Side-chain swaps in a minibinder against a cysteine hydrolase family protein

The target is a cysteine hydrolase family protein from Rhodospirillales.

Target sequence: MTTALLMIDIQKAMWMEPKPPHNDQEFLKNATALLEKARAKGVPVIHIRHDGGEGDAFHEGLEGFEIRPEVAPKGSEKIVTKYHCSSFKDTGLDAELRKLGVDKLVIAGMQTDFCVDTACRVAHSLGYDVTLAEDAHTTLDNATMSAADTIAYHSGLLKDRFARFQPVAKIEFK

Starting binder sequence: MDKNFKRFVKMFKEWYKKAKKEGYLSKKKLRKLRRYFKRNKYKAFELYYAKGRLMTSLYKIVN

This is the structural model for those sequences.
Amino acid sequence: MTTALLMIDIQKAMWMEPKPPHNDQEFLKNATALLEKARAKGVPVIHIRHDGGEGDAFHEGLEGFEIRPEVAPKGSEKIVTKYHCSSFKDTGLDAELRKLGVDKLVIAGMQTDFCVDTACRVAHSLGYDVTLAEDAHTTLDNATMSAADTIAYHSGLLKDRFARFQPVAKIEFK
Amino acid sequence: MDKNFKRFVKMFKEWYKKAKKEGYLSKKKLRKLRRYFKRNKYKAFELYYAKGRLMTSLYKIVN
């Protein structure tokens, strides 16, 4: 049984909002470092890529759909395109992870309050041992809350209920 | 006036400046979206809220 890394929705469209994602440069540095650690250990890396459909900035064929070059997929790393908030809904992700013998997930990406939150909760419910990289998830300001408050609130809900939280520096694959 | 609505209006104005500068949409589509927003602020807010609160979700209005 092994650990896989899920890199969720680190796509250019997130930077097409009024402000960049909260602490975006530190987030990219940490996500890159986490990805490098997974690659060094040869664990499965799966890039989740959101497609918002026709008319959406996250739609295939548009610049916004592209995964940020800092964390671009390499070699045999899989890309799983999703059409809903859940990385698991109608994607075959669970089946792919089971085929790879994966029972532990490390999660990083965006948005803390949407696709990351959903992935943590669904993966936990499916029986995975979930770790969220506590310094490699982020979100955007919205009309009701700042990104910082959103991250703090969702982190409080997720921690030790749906996911262990670890800084990238302390995450070890295998 | 609702605080969340006022925040949304400010966010749209900031986004519009960025979108125009960066060329996220054609000038024609940006002008169309701005006209829609001026006439339909509450409906634009409702759509924004329903679509996961991303300003780029408003592209569907003009696409």
């Amino acid at each position: 049984m092994t650990t896989a890394l899920l890199m969720i929705d680190i796509q250019k469209a997130m930077w097409m909002e009024p402000k960049p994602p909260h602490n975006d440069q530190e987030f990219l540095k940490n996500a890159t470092a986490l990805l490098e650690k997974a690659r060094a250990k040869g664990v499965p890396v799966i890039h989740i890529r959101h497609d918002g459909g026709e008319g959406d900035a996250f739609h295939e064929g548009l610049e916004g759909f592209e995964i940020r070059p800092e964390v671009a997929p390499k070699g045999s790393e899989k890309i799983v395109t999703k059409y809903h908030c859940s990385s698991f809904k109608d994607t075959g992700l669970d089946a792919e992870l089971r085929k790879l013998g994966v029972d532990k997930l490390v999660i990083a990406g965006m948005q803390t309050d949407f696709c990351v939150d959903t992935a943590c909760r669904v993966a936990h419910s499916l029986g995975y041992d979930v770790t969220l990289a506590e310094d490699a998830h982020t979100t955007l300001d919205n009309a009701t809350m700042s990104a910082a408050d959103t991250i703090a609130y969702h982190s409080g809900l997720l921690k030790d209920r749906f996911a262990r939280f670890q800084p990238v520096a302390k995450i070890e694959f295998k | 006036m609702d605080k969340n609505f006022k925040r949304f209006v400010k966010m749209f104005k900031e986004w519009y400046k960025k979108a125009k500068k960066e060329g996220y949409l054609s000038k024609k589509k940006l002008r169309k979206l701005r006209r829609y927003f001026k006439r339909n602020k509450y409906k634009a807010f409702e759509l924004y809220y329903a679509k996961g609160r991303l300003m780029t979700s408003l592209y569907k209005i003009v696409n």

All structures and binding outcomes described here are computed predictions, not measurements.

The first step is Y24I, in the loop after the binder's first helix, where tyrosine rests against target M16. With this swap, the binder is predicted to grip the target far worse. It no longer settles into a reliable pose, perhaps because isoleucine, which branches close to the backbone, fits this loop poorly.

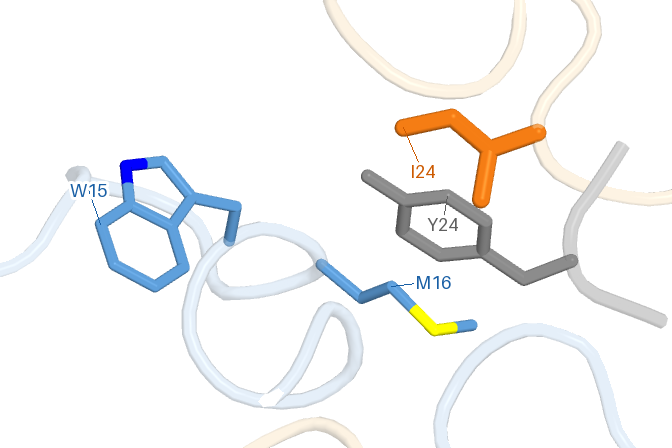
Y24I beside target W15 and M16, with the old side chain in gray, the new one in orange and target residues in blue. Here and below, any dashes link polar atoms that lie close in one sampled model; the text counts only contacts that most of the models share.

R7H changes a first-helix arginine that hydrogen bonds to the backbone of target N142 and lies against A143. There is reason to expect that it makes binding weaker. Histidine still touches A143 but loses the bond, probably for lack of reach. Binder M11 also trades target N142 and A143 for P18, and binder Y48 loses its bond to A143.

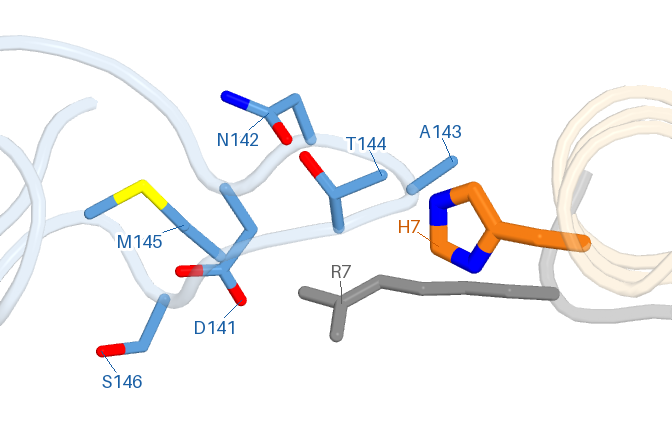
R7H beside target residues D141 to S146.

K18E replaces a first-helix lysine that bonds to the backbone of target W15 and E17 and touches E17 and P18. Predicted binding afterward is far worse than that of the running best, and no dependable pose emerges. Glutamate cannot donate hydrogen bonds to backbone carbonyls, and target E17 may repel its charge.

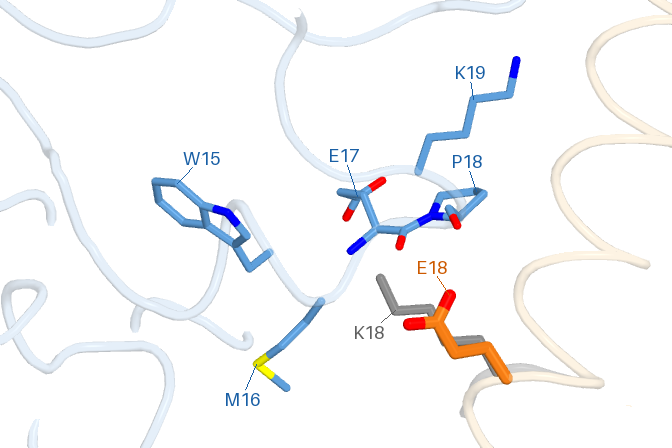
K18E laid onto the earlier design's pose, beside target residues W15 to K19.

Y59F removes the hydroxyl from a fourth-helix ring that sits against target A57. With this swap, the running best is expected to be outperformed as a binder. Phenylalanine keeps A57 and adds target M16, which suggests that a wholly nonpolar side chain suits this hydrophobic patch. Y59F is carried forward.

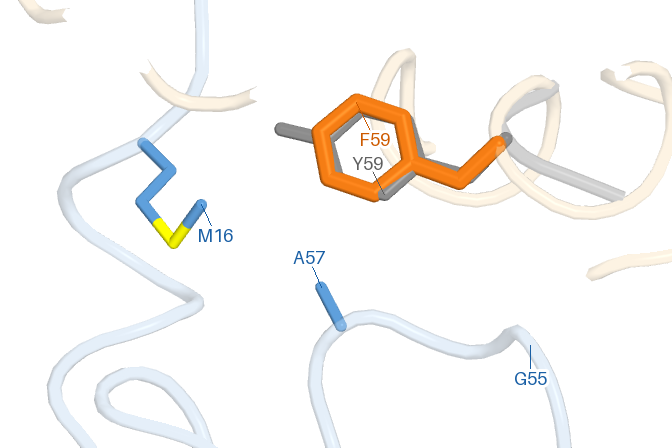
Y59F beside target M16, G55 and A57.

Y48N, in the third helix, replaces a tyrosine that lies on target A143 and bonds to its backbone. The swap is likely a large setback. Asparagine makes no lasting contact, presumably being too short to span the gap, and binder L54 loses touch with target F58.

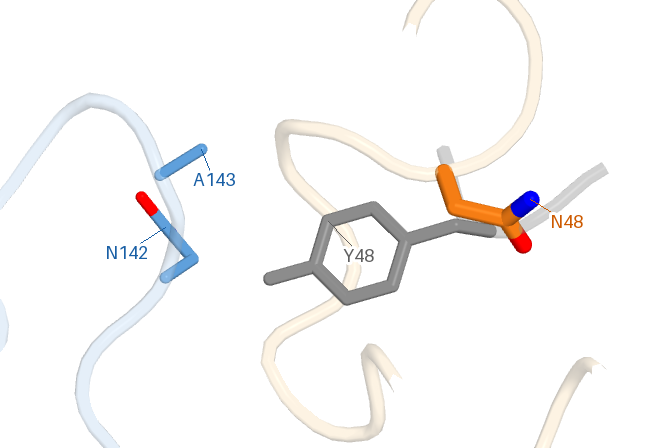
Y48N beside target N142 and A143.

The next step is N4S+K6R+L54P+T56V. In the first helix, N4 touches target A143 and T144, while K6 has no regular partner. Loop residue L54 meets target E17 and F58, and fourth-helix T56 touches target M16 and A57 and bonds to E17 through both backbone and side chain. With these swaps, the modelled grip is far worse. Valine loses the side-chain bond, proline keeps only F58, serine merely grazes its partners and R6 stays unengaged. Binder M11, Y48 and R53 also lose contacts at target N142 and A143. A looser hold on E17 may contribute, though no swap is isolated.

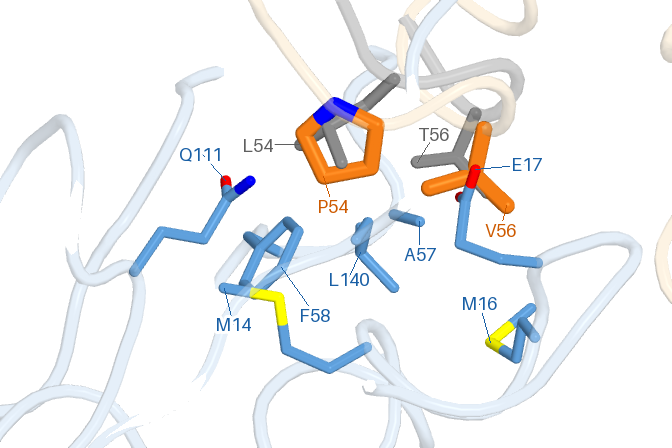
T56V and L54P with target residues including M16, E17, A57 and F58.

W15Y+Y48W+L54G+M55K also changes several places at once. Binder W15, in the first helix, bonds to the backbone of target M16 and touches E17 and P18. Y48 holds target A143, L54 meets target E17 and F58, and fourth-helix M55 touches target P18 while its backbone bonds to E17. There is reason to expect much weaker binding. The variant cannot be placed with confidence, and the cause cannot be assigned to any one swap.

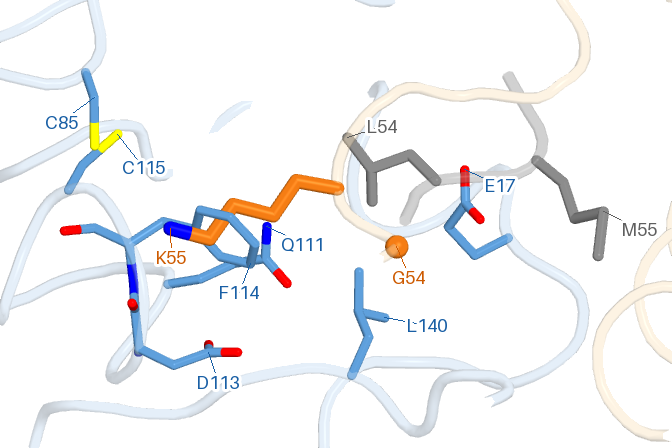
M55K and L54G laid onto the earlier design's pose, with target residues including E17, Q111 and F114.

In F8L+M11F+W15S+F45Q, first-helix F8 and third-helix F45 start out only brushing target A143. First-helix M11 lies against target N142 and A143, and binder W15 engages target M16 to P18. Computed binding after these swaps is far worse than that of the running best. No clear pose remains, possibly because removing three aromatic side chains disturbs the binder's own packing as well as the interface.

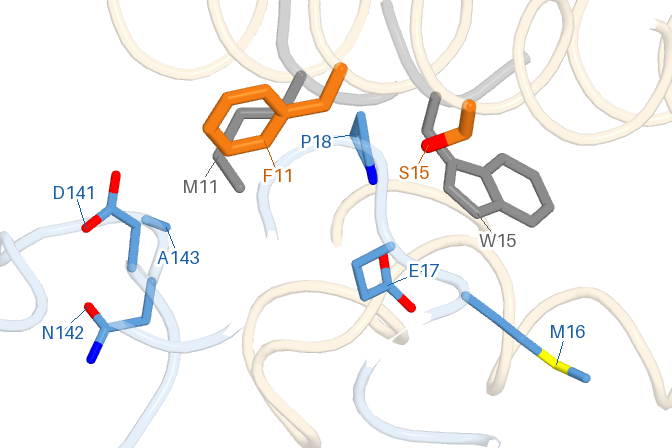
W15S and M11F beside target residues M16 to P18 and D141 to A143.

R53N alters the loop before the fourth helix, where arginine leans on target N142. If it goes ahead, the running best is predicted to be outperformed. Asparagine keeps that contact, and the backbone of neighbouring binder G52 gains a hydrogen bond to target Q111. The smaller residue may let the loop settle closer. R53N is kept alongside Y59F.

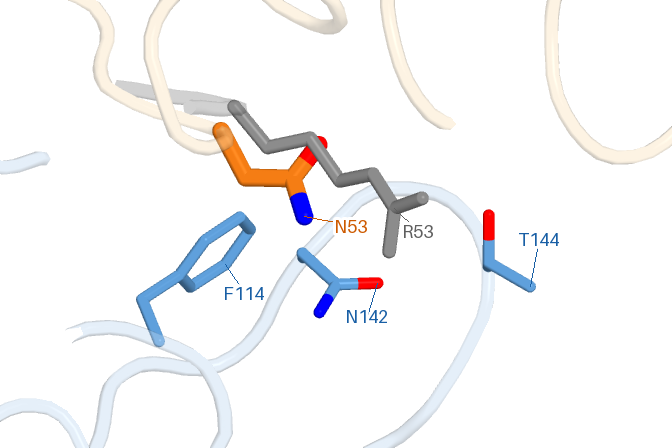
R53N beside target F114, N142 and T144.

K18R swaps the lysine that bonds to the backbone of target W15 and E17 and touches P18. It is likely a large setback. Arginine bonds to the backbone of E17 and P18 instead. Binder R7 moves its bond from target N142 to A143, binder N4 leaves A143, and the bond to target Q111 disappears. Positive charge alone seems insufficient here, and the geometry of lysine's compact amine probably matters.

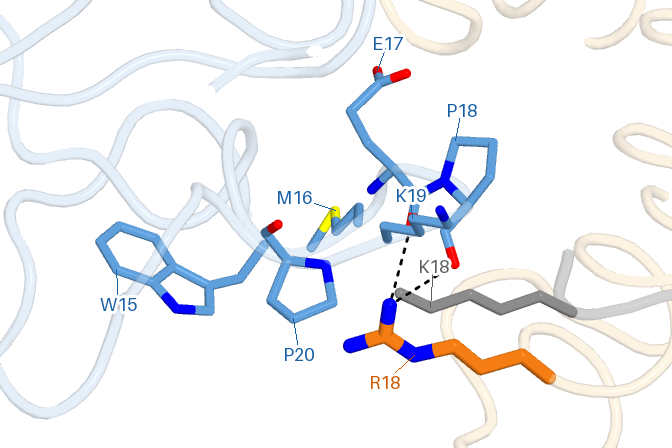
K18R beside target residues W15 to P20.

Y24L replaces the loop tyrosine that rests on target M16. With leucine there, the binder is predicted to grip about the same. Leucine keeps the contact, and binder K18 gains packing against target M16 and E17 while binder F59 loses M16. An aromatic ring therefore appears dispensable, but the running best keeps its tyrosine.

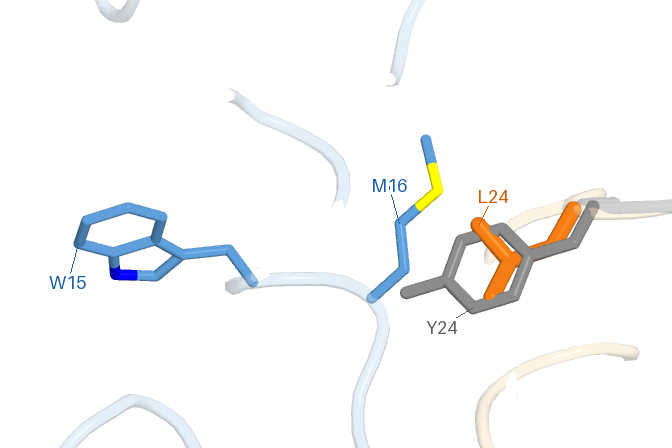
Y24L beside target W15 and M16.

Y24E puts glutamate in place of that same tyrosine against target M16. There is reason to expect that this makes binding far weaker. The binder finds no convincing pose, plausibly because a carboxylate is costly to bury against a nonpolar methionine.

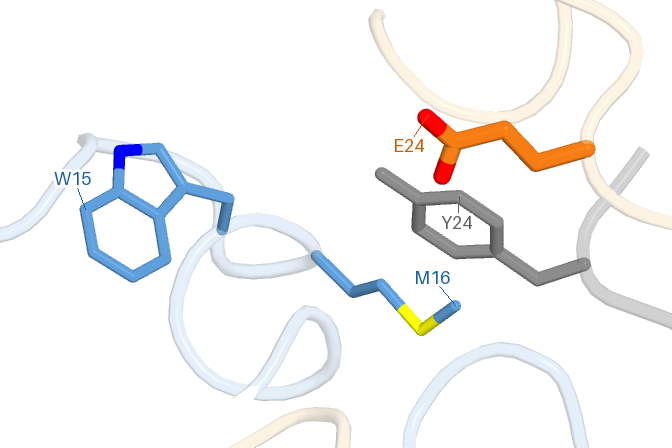
Y24E beside target W15 and M16.

R7Y exchanges the arginine that bonds to the backbone of target N142 and touches A143. Modelled binding afterward is far worse than that of the running best. Tyrosine lies against both residues without the bond, and the pose shifts, taking binder M11 from target N142 and A143 to P18 and K19. As with histidine, a ring seems a poor substitute for arginine's long, flexible hydrogen-bond donor.

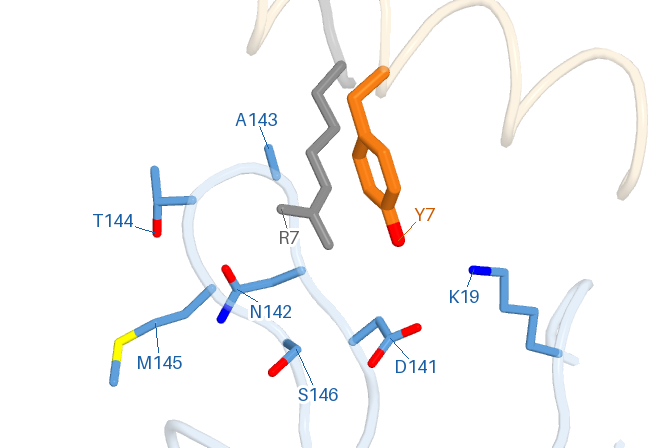
R7Y with target K19 and residues D141 to S146.

Y48K replaces the tyrosine that both touches and bonds to target A143. If it goes ahead, the running best is expected to remain by far the better binder. The variant has no trustworthy pose. Lysine has length and can donate hydrogen bonds, so the result suggests that tyrosine's rigid ring matters too.

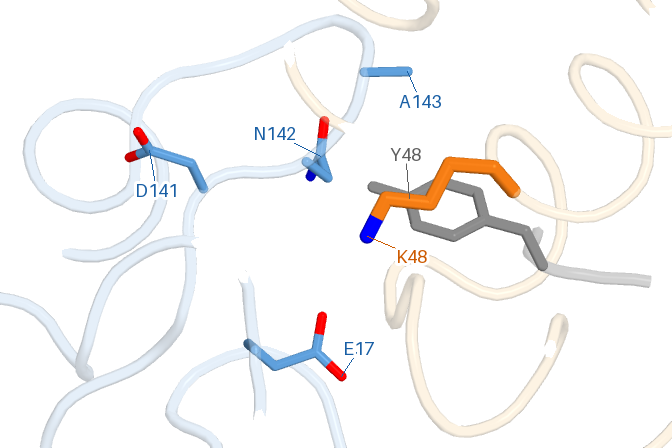
Y48K with target E17 and residues D141 to A143.

N4I+Y24R+L54F+K60H changes binder N4 on target A143, Y24 on target M16, and L54 on target E17 and F58. Fourth-helix K60 bonds to the backbone of target G52 and touches G55 and D56. The combination is likely a major setback. No pose is well defined, so the contacts cannot explain the loss, although a charge beside M16 is one possible cause.

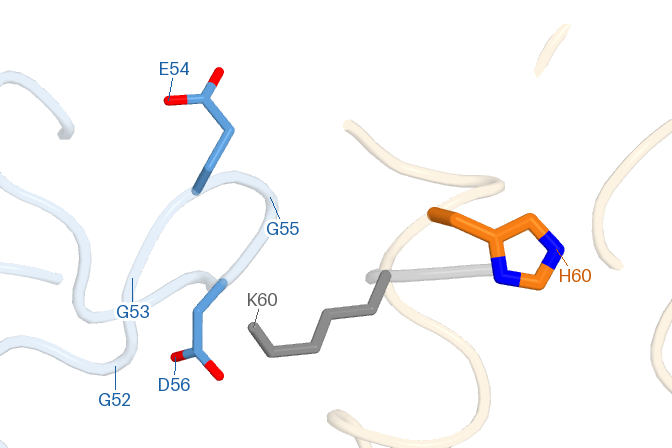
K60H laid onto the earlier design's pose, beside target residues G52 to D56.

Y24I is now tried on the binder carrying Y59F+R53N, where tyrosine still rests on target M16. With this swap, the predicted grip is again far worse. Isoleucine does reach M16, but the binder shifts: its N4 and R7 stop packing against target A143, and its M11 trades target N142 for P18. Since the isomer leucine is tolerated, side-chain shape is the likely difficulty.

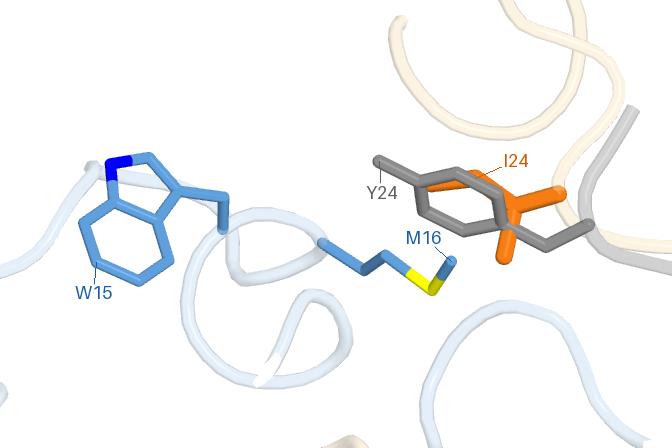
Y24I with target W15 and M16.

The next step is W15F+F45Y+G52W+F59L. Binder W15 bonds to the backbone of target M16 and touches E17 and P18, while F45 lies against target A143. Binder G52 offers only its backbone bond to target Q111, and F59 touches target M16 and A57. There is reason to expect that these swaps make binding stronger. W52 keeps the Q111 bond and nestles against target H50, H84, C85, F114 and C115. F15 retains only P18, and Y45 and L59 make only glancing contact. At target M16, binder Y24 gains a backbone hydrogen bond and binder K18 gains packing. A large indole filling a site lined with rings and cysteines is the most plausible source of the gain, but no variant isolates it. All four swaps are carried forward.

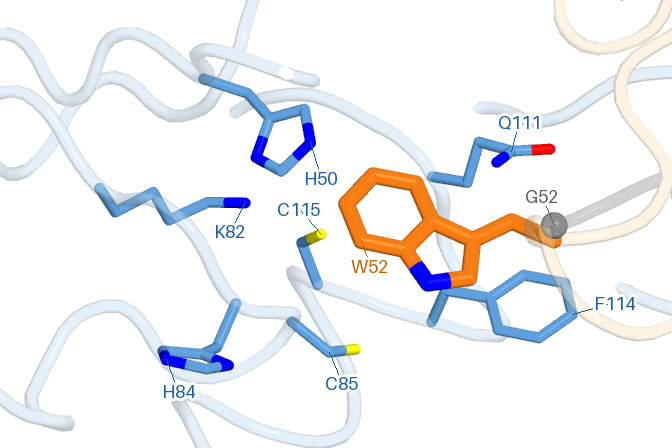
G52W with target H50, K82, H84, C85, Q111, F114 and C115.

R7L+M55Y+L59M+N63S changes the arginine that holds target N142 and A143 and the methionine that engages target E17 and P18. Binder L59 only skims target M16, G55 and A57, as the terminal N63 does G55. Predicted binding afterward is far worse than that of the running best, with no reliable pose. Losing arginine would fit the earlier results at position 7, though the other swaps may contribute.

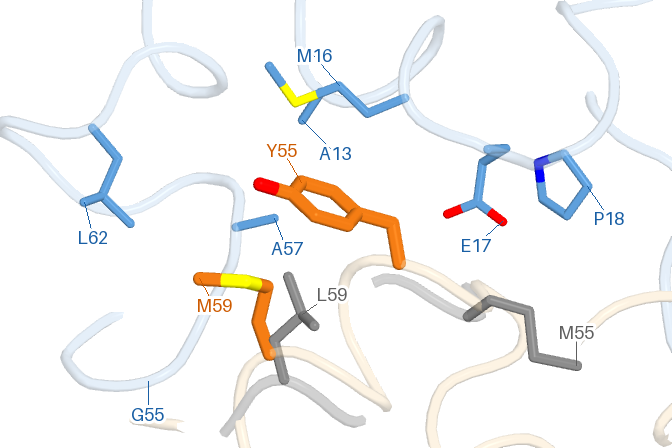
M55Y and L59M with target residues including M16, E17, P18, G55 and A57.

In K18L+Y48K+L54S+L59A, the original K18 engages target W15 to P18, and Y48 bonds to the backbone of target A143. L54 meets target E17 and F58, and L59 lightly touches target M16, G55 and A57. If these swaps go ahead, the running best is expected to be much the better binder. The variant's placement is uncertain. Y48K was already damaging alone, and leucine cannot make the hydrogen bonds of K18, so there may be several causes.

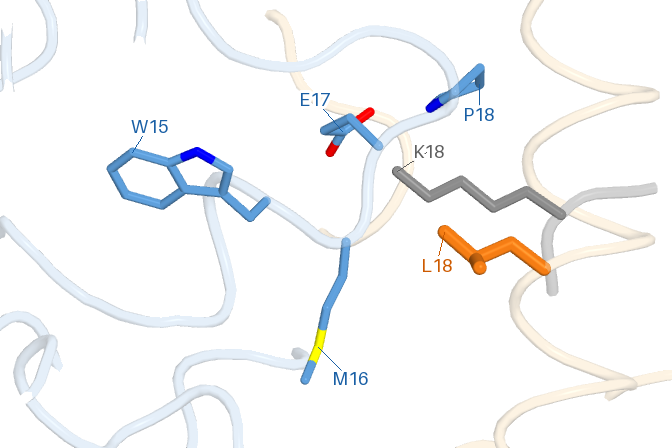
K18L beside target residues W15 to P18.

The best design overall carries W15F+F45Y+G52W+R53N+Y59L relative to the start. It is predicted to bind far better than the starting binder, and its interface is modelled with confidence.

Final binder sequence: MDKNFKRFVKMFKEFYKKAKKEGYLSKKKLRKLRRYFKRNKYKAYELYYAKWNLMTSLLKIVN

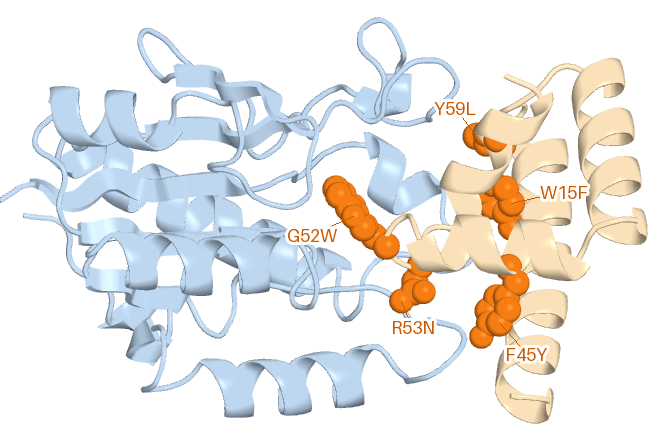
The whole final complex, with the target in pale blue, the binder in pale orange and the side chains that differ from the start as orange spheres.

The predictions favor a binder that hydrogen bonds to two stretches of target backbone. At target N142 and A143, they favor arginine at binder position 7 and tyrosine at 48, with binder N4, M11 and N53 packing alongside. At target W15 to P18, they favor lysine at 18, where even arginine fares poorly. Binder L54, M55 and T56 surround target E17, and binder K60 bonds to the backbone of target G52, but these positions change only in groups, so their individual requirements remain uncertain.

Around these anchors, the predictions favor well-fitted packing. Position 24 accepts tyrosine or leucine against target M16, and position 59 does better with phenylalanine than tyrosine, with leucine present in the best design. The loop before the fourth helix benefits from asparagine at 53 and probably from tryptophan at 52, which reaches the site around target H84 and F114. The changes to avoid are isoleucine or a negative charge at 24, and swaps at 7, 18 or 48 that alter the reach or geometry of their hydrogen-bond donors.